# Nanobody mutations against a Paracoccaceae MarR regulator

The target was a MarR family transcriptional regulator from Paracoccaceae.

Target sequence: MTNPNSPATASWIALFRAQKRARTAIDSALNSANLPPLEQYDVLWALEQAMPLGLRPYELEQAVLLPQHGISRLTSQMVKQDLLVRLPCPDDKRGFRLVPSDSGLLLRQRMWQIYQPVITDFFQAKLAPDEVQELMQLLCRTG

Starting nanobody, numbered sequentially along the chain: EVQLVESGGGVVQPGGSLRLSCVASRIPVHFFDFAWYRQTPGNQRDWLATIYSPGILLYADSVKGRFTVSRDNAKNTVYLQMNSLRPEDTALYYCRDMFFGYWGQGTLVTVSS

Computed backbone of the complex, before any changes:
């Protein structure tokens, strides 16, 4: 063990543990409401922001926040569930773009009603509003 | 608290070029998504282009090939490079933060001979 107490190492561990706690709280809330996993929210939100044009599958892979194995399989499943629609590409007749269906838009809104309070409580129960803003600024500087 | 300030508009001849700037406050341009819109009197705002935080670029068909969106993280600024301008590009141009939904005040572009 060569420097377990460095501020950088401590910050990494704190970040990792905070993400794990937040994710556990979000997953629990979604599951209790009989809603899909957060990965579906991530897809729906990314595609909603790209309306009306939508995203190609490889663009969607870059746009989502969560690491996702088999994003092609997940999106195909969501198309079958009428949560997503495939649209033709004007400049590439072999490809397609994905957009949310009306059902997909409603599902994202339902999920947000559960998800939003969990995020709000996670940060605001322990931190002042200016501390939440500062945290966002600091984290963005690491990218 | 978040502010977006557009600049760089003006009068230009057909075929000319302009670069619009959108300086963002309190929202880092490299971590959030931004879009450009334009509006003519009596009409809705038309979407033109989006830059996603990982660098994905989307363009409306009406401007594809002529307009380029980019950003400068050090200046916290999003740009719209407009080339081969036409009289129908005359409009008030807005940038928008796609996460919080803030709009800038707009910058006027007039394309006339």
């Amino acid at each position: 063990m060569t420097n377990p107490n460095s501020p950088a190492t401590a910050s990494w561990i704190a970040l990792f543990r905070a993400q794990k706690r937040a994710r556990t709280a979000i997953d629990s809330a979604l599951n209790s409401a009989n809603l899909p996993p957060l990965e579906q929210y991530d897809v729906l939100w990314a595609l909603e922001q790209a309306m009306p044009l939508g995203l190609r599958p490889y663009e969607l892979e870059q746009a989502v926040l969560l690491p996702q194995h088999g994003i092609s399989r997940l999106t195909s499943q969501m198309v079958k569930q009428d949560l997503l629609v495939r649209l033709p590409c004007p400049d590439d007749k072999r490809g397609f773009r994905l957009v949310p269906s009306d059902s997909g838009l409603l599902l994202r809104q339902r999920m947000w009603q559960i998800y939003q309070p969990v995020i709000t409580d996670f940060f605001q129960a322990k931190l002042a509003p200016d501390e939440v803003q500062e945290l966002m600024q600091l984290l963005c500087r690491t990218g | 608290e978040v502010q977006l300030v557009e600049s760089g508009g003006g009068v230009v001849q057909p075929g000319g070029s302009l670069r619009l700037s959108c300086v963002a406050s309190r929202i880092p341009v490299h971590f959030f998504d931004f879009a450009w819109y334009r509006q003519t009197p009596g009409n809705q705002r038309d979407w033109l282009a989006t830059i996603y935080s990982p660098g994905i670029l989307l363009y409306a068909d009406s401007v594809k090939g002529r307009f380029t969106v980019s950003r400068d993280n050090a200046k916290n600024t999003v740009y719209l490079q407009m080339n081969s301008l036409r009289p129908e590009d005359t409009a008030l141009y807005y940038c928008r933060d796609m996460f919080f939904g803030y709009w800038g005040q707009g910058t006027l572009v007039t394309v006339s001979s």

All structures and outcomes here were computed, and none was confirmed by experiment.

## The CDR2 and CDR3 loops

The first step combined L58Y and F99L and gave a poorer predicted binder than the starting design, which served as the reference. Binder Leu58 had packed against target Leu53, while CDR3's Phe99 had no stable contact. The variant could not be placed reliably, leaving the cause unclear.

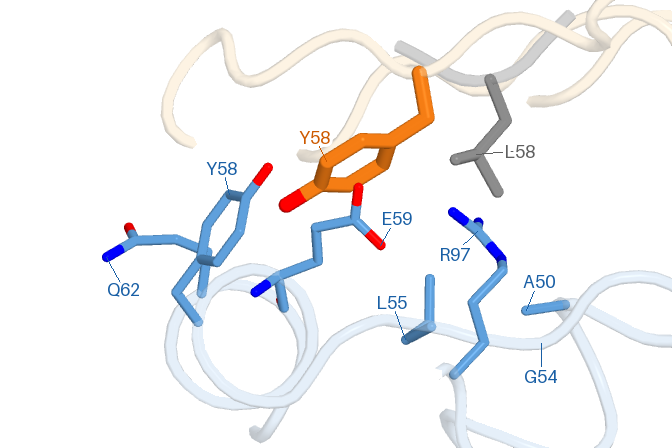
L58Y near target Ala50, Leu55 and Glu59, with the old side chain gray, the new one orange and target residues blue. Here and below, any dashes link polar atoms that lie close in one sampled model; the discussion ignores those that don't recur across predictions.

Pairing P54L with F99L was also expected to hurt. Binder Leu54 lost proline's faint contact with target Gln62 and Ala63, and Leu99 only grazed target Trp45. The nanobody shifted, gaining some packing but losing hydrogen bonds from its Arg26 and Tyr52, which may explain the decline.

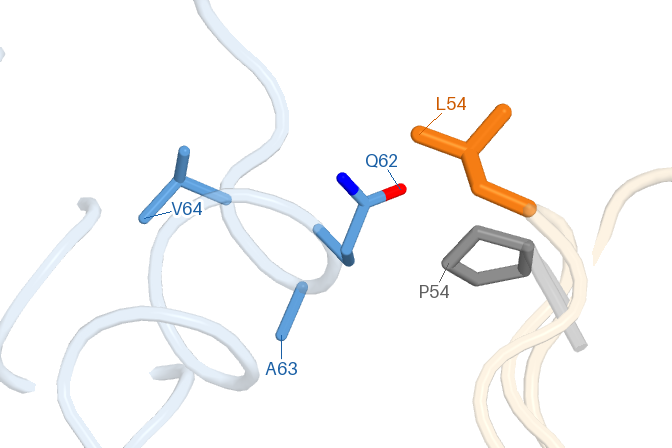
P54L beside target Gln62, Ala63 and Val64.

## CDR1 and the target's C-terminal end

F31M alone was expected to reduce affinity. The binder's phenylalanine had covered target Cys140 and Gly143, whereas the narrower methionine reached only Cys140. The backbone hydrogen bond between binder Arg26 and target Gln137 also disappeared.

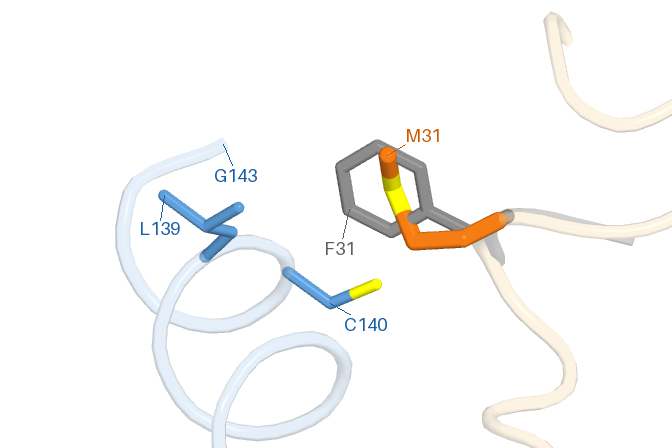
F31M beside target Leu139, Cys140 and Gly143.

With F31A and F32Y together, the nanobody became a much poorer predicted binder. Its two phenylalanines had lain against target Cys140, Gly143 and Met136, and no trustworthy pose remained. Removing one ring and adding a hydroxyl to the other may have disrupted this largely nonpolar patch.

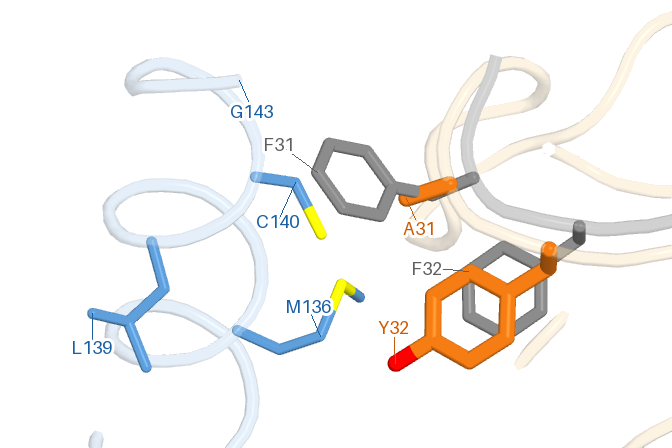
F31A and F32Y near target Met136, Leu139, Cys140 and Gly143.

The next step, F32W with I56K, was expected to hurt badly. Binder Phe32 had rested on target Met136, and CDR2's Ile56 on target Glu59 and Gln62. Lysine beside a glutamate might look attractive, but the modelled complex was too uncertain to show a salt bridge or implicate either mutation.

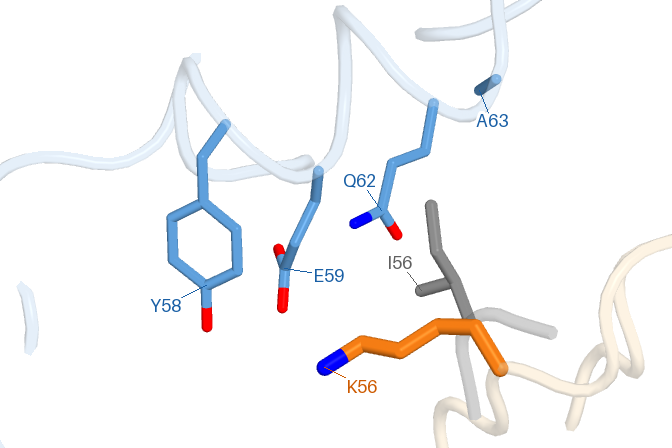
I56K near target Glu59, Gln62 and Ala63.

H30R produced a poorer predicted binder. The binder's histidine had hydrogen-bonded to the backbone of target Cys140. Perhaps the longer, charged arginine fitted less well, though the variant had no dependable pose to check.

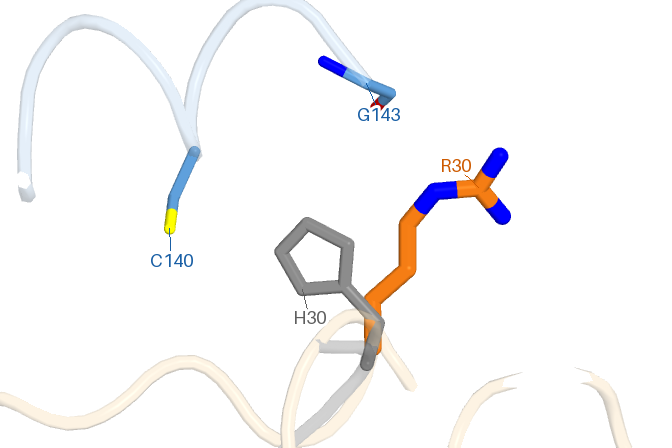
H30R beside target Cys140 and Gly143.

Combining I27T with F31M left predicted affinity about the same. Binder Thr27 lost isoleucine's marginal contact with target Gln137, and Met31 again touched only target Cys140. Binder Tyr52 also lost its hydrogen bond to target Ala50. These contacts did not explain why the pair fared better than F31M alone.

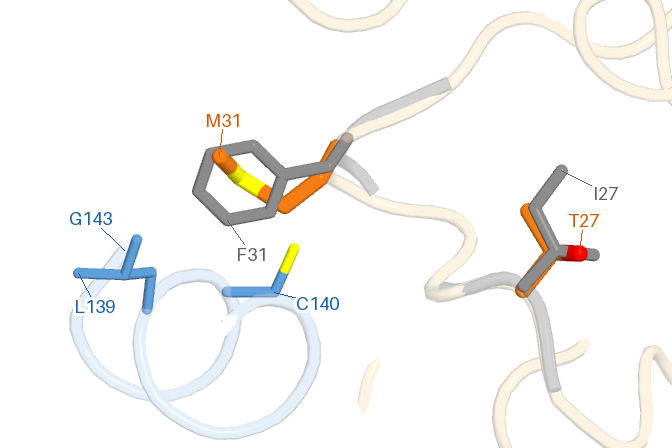
F31M and I27T, with target Leu139, Cys140 and Gly143.

## The Gln49 region and the Cys140 helix of the target

Y52T with P54L was expected neither to help nor to hurt. Binder Tyr52 had packed against target Gln49 and Ala50 and hydrogen-bonded to their backbones, but the short threonine held no contact. Binder Leu54 now leaned on target Gln62 and framework Trp47 reached target Pro52, possibly offsetting this and smaller losses in CDR1.

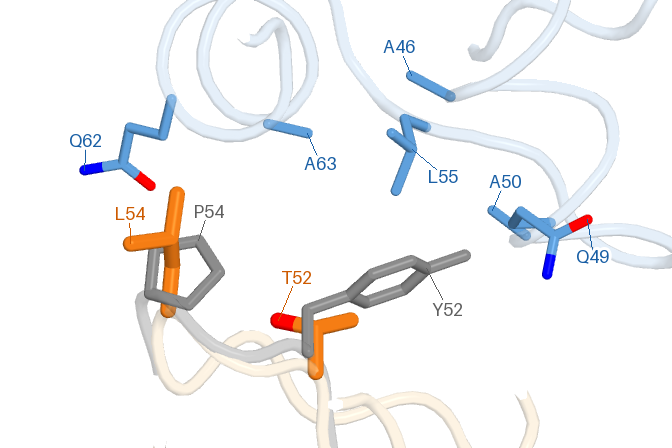
Y52T and P54L near target Gln49, Ala50, Gln62 and Ala63.

A large drop in affinity was predicted for F31R. The binder's ring on target Cys140 and Gly143 gave way to a long, charged side chain, and no reliable pose emerged. The charge may have been poorly accommodated against the cysteine.

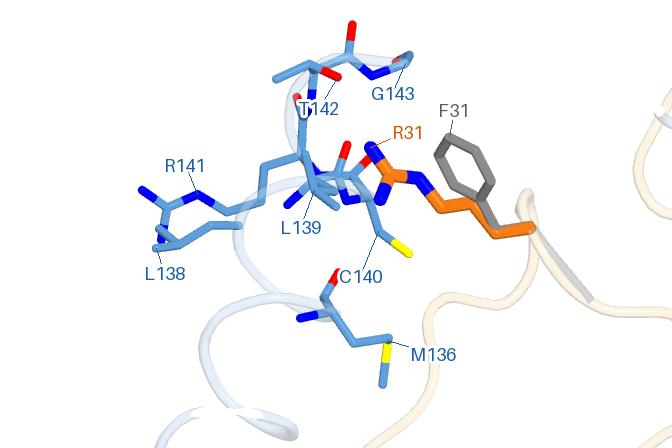
F31R laid onto the earlier design's pose, near target Leu139, Cys140 and Gly143.

R26Q made essentially no difference to predicted binding. Binder Gln26 kept arginine's backbone hydrogen bond with target Gln137, suggesting that the positive charge contributed little.

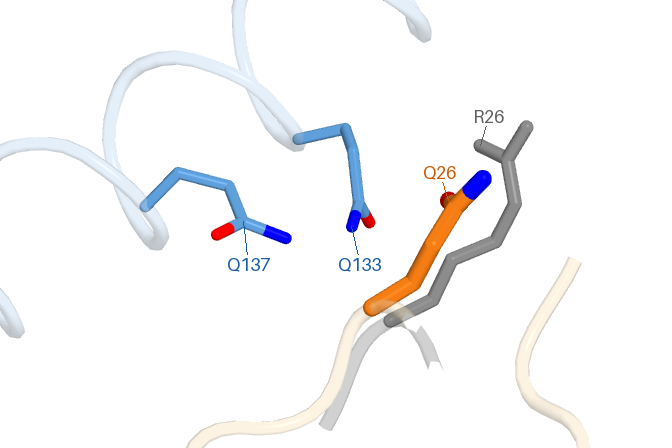
R26Q beside target Gln133 and Gln137.

D33N was expected to enhance affinity greatly, and this variant became the reference. The binder's aspartate had lacked a stable partner, whereas asparagine hydrogen-bonded to target Gln49. A neutral amide can both donate and accept hydrogen bonds, and it probably cost less to shield from water than a carboxylate. Nearby, binder Tyr52 moved a hydrogen bond from the backbone of target Gln49 to that of Ala46 and gained packing on Ala63. Binder Trp47 also picked up target Pro52.

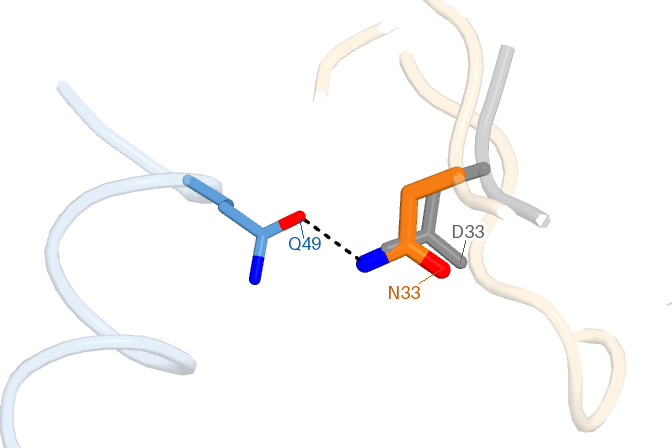
D33N beside target Gln49.

On this Asn33 background, F31S had no appreciable predicted effect. Binder Phe31 had by then packed only on target Cys140, and serine kept that contact while binder Pro28 gained one with target Gln137. An aromatic ring was apparently dispensable in this setting.

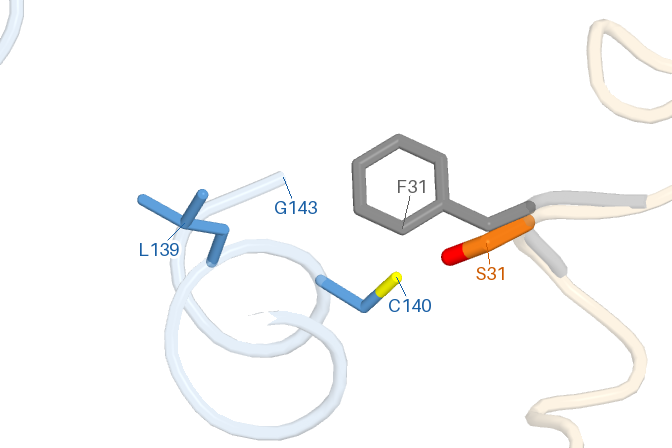
F31S beside target Leu139, Cys140 and Gly143.

## CDR2 around target Leu55, and the CDR1 edge

T50I with L58Y yielded a far poorer predicted binder. Binder Ile50 packed on target Gln49, which threonine had only brushed. Binder Tyr58 kept leucine's contact with target Leu55 but exchanged target Ala50 and Leu53 for Glu59, and binder Trp47, Tyr52 and Ile56 each lost some packing. The larger side chains may have crowded this region, although neither was tested alone.

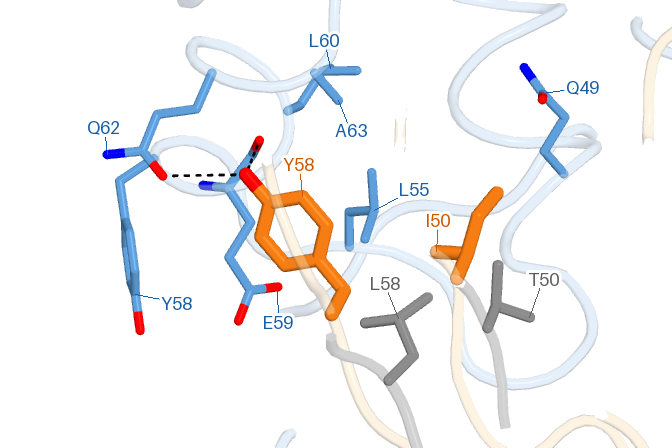
L58Y and T50I near target Gln49, Leu55 and Glu59.

The step joining F31L and Y52K was expected to reduce affinity sharply. Binder Leu31 stayed on target Cys140. Binder Lys52 kept tyrosine's hydrogen bond to target Ala46 and its packing on Ala50 and Leu55, but lost the bond to Ala50 and the packing on Gln49 and Ala63. Despite gains elsewhere, binder Arg26, Pro28 and His30 all lost contacts. A charge among nonpolar target side chains was one plausible cause.

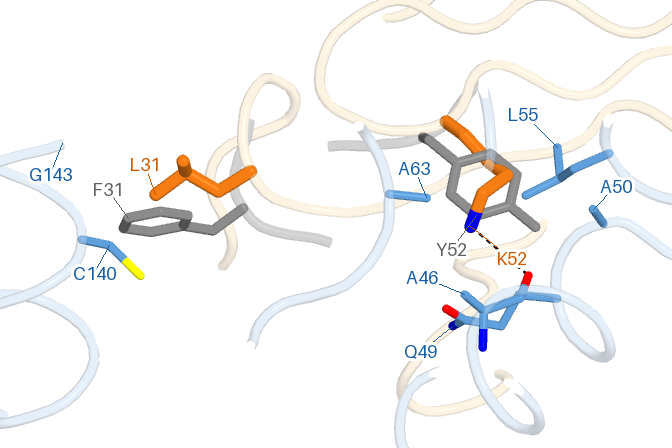
Y52K and F31L near target Ala46, Ala50, Leu55 and Cys140.

F31M with Y52L gave a better predicted binder, which was carried forward as the reference. Binder Met31 preserved the contact with target Cys140. Binder Leu52 gave up tyrosine's hydrogen bonds and packed only on target Leu55, while binder Pro54 settled against target Gln62. Binder Ile56 lost target Ala63, and Leu58 lost target Leu53. A leucine pairing is chemically reasonable, but the contacts did not clearly explain the gain, and neither mutation was isolated on this background.

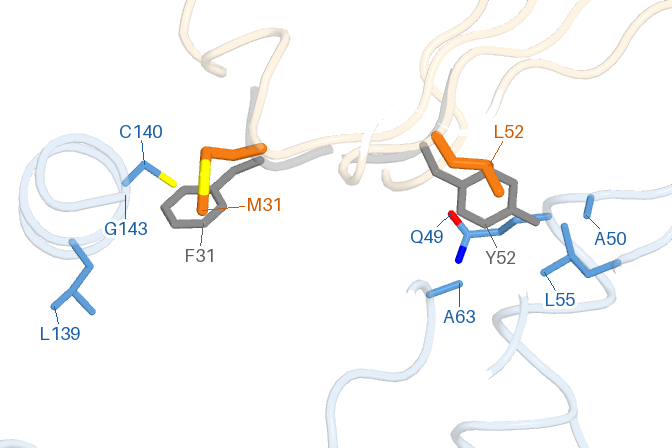
Y52L and F31M near target Ala50, Leu55 and Cys140.

P28T with P54A was predicted to leave affinity roughly unchanged, so the reference stayed. Binder Thr28 still packed on target Cys140 and Ala54 on target Gln62, although binder Arg26 lost its hydrogen bond with target Gln137. Neither proline ring seemed essential.

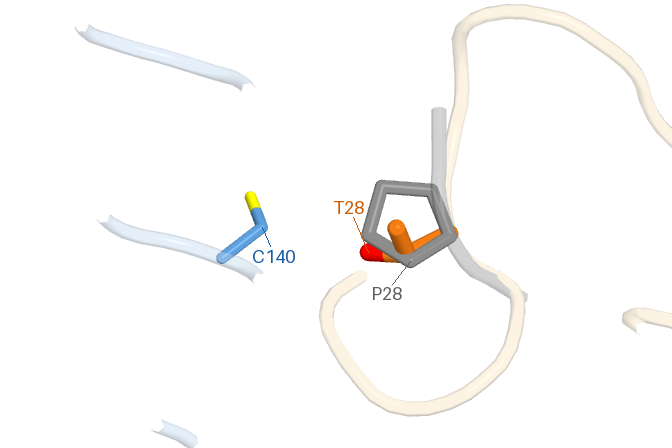
P28T beside target Cys140.

## What the predictions favored

The best design carried F31M, D33N and Y52L. It was a far better predicted binder than the start, with a confidently modelled interface.

Final sequence: EVQLVESGGGVVQPGGSLRLSCVASRIPVHMFNFAWYRQTPGNQRDWLATILSPGILLYADSVKGRFTVSRDNAKNTVYLQMNSLRPEDTALYYCRDMFFGYWGQGTLVTVSS

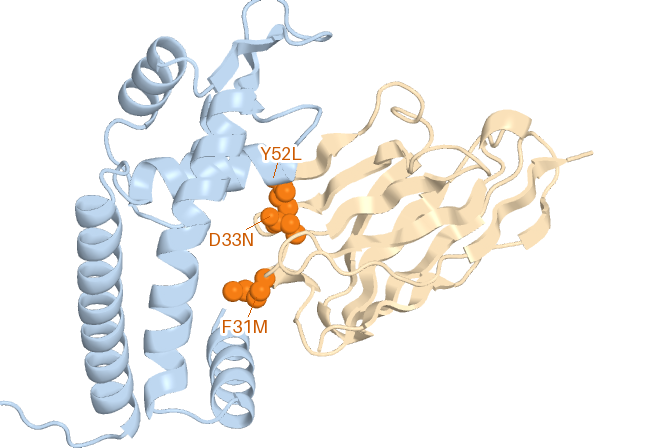
The whole final complex, with the target pale blue, the binder pale orange and side chains that differ from the start as orange spheres.

The clearest predicted preference was for a neutral amide over aspartate at binder position 33, facing target Gln49. Around it, the predictions favored aliphatic packing, with binder Leu52 on target Leu55, Leu58 on target Ala50 and Leu55, and Ile56 on target Glu59. The framework contributed too, with Trp47 on target Pro52 and Leu53 and a salt bridge from Lys64 to target Asp91.

At the target's C-terminal helix, the predictions favored keeping binder Phe32 on Met136 and an uncharged residue at position 31 on Cys140, where the acceptable size depended on the surrounding sequence. Binder positions 26, 28 and 54 made contacts but tolerated some substitutions.

The predictions argued against arginine at binder positions 30 and 31. Variants with lysine at 52 or 56, tyrosine at 58, or a larger ring or added hydroxyl at 32 also fared poorly, though those warnings were less certain because each came with a second mutation.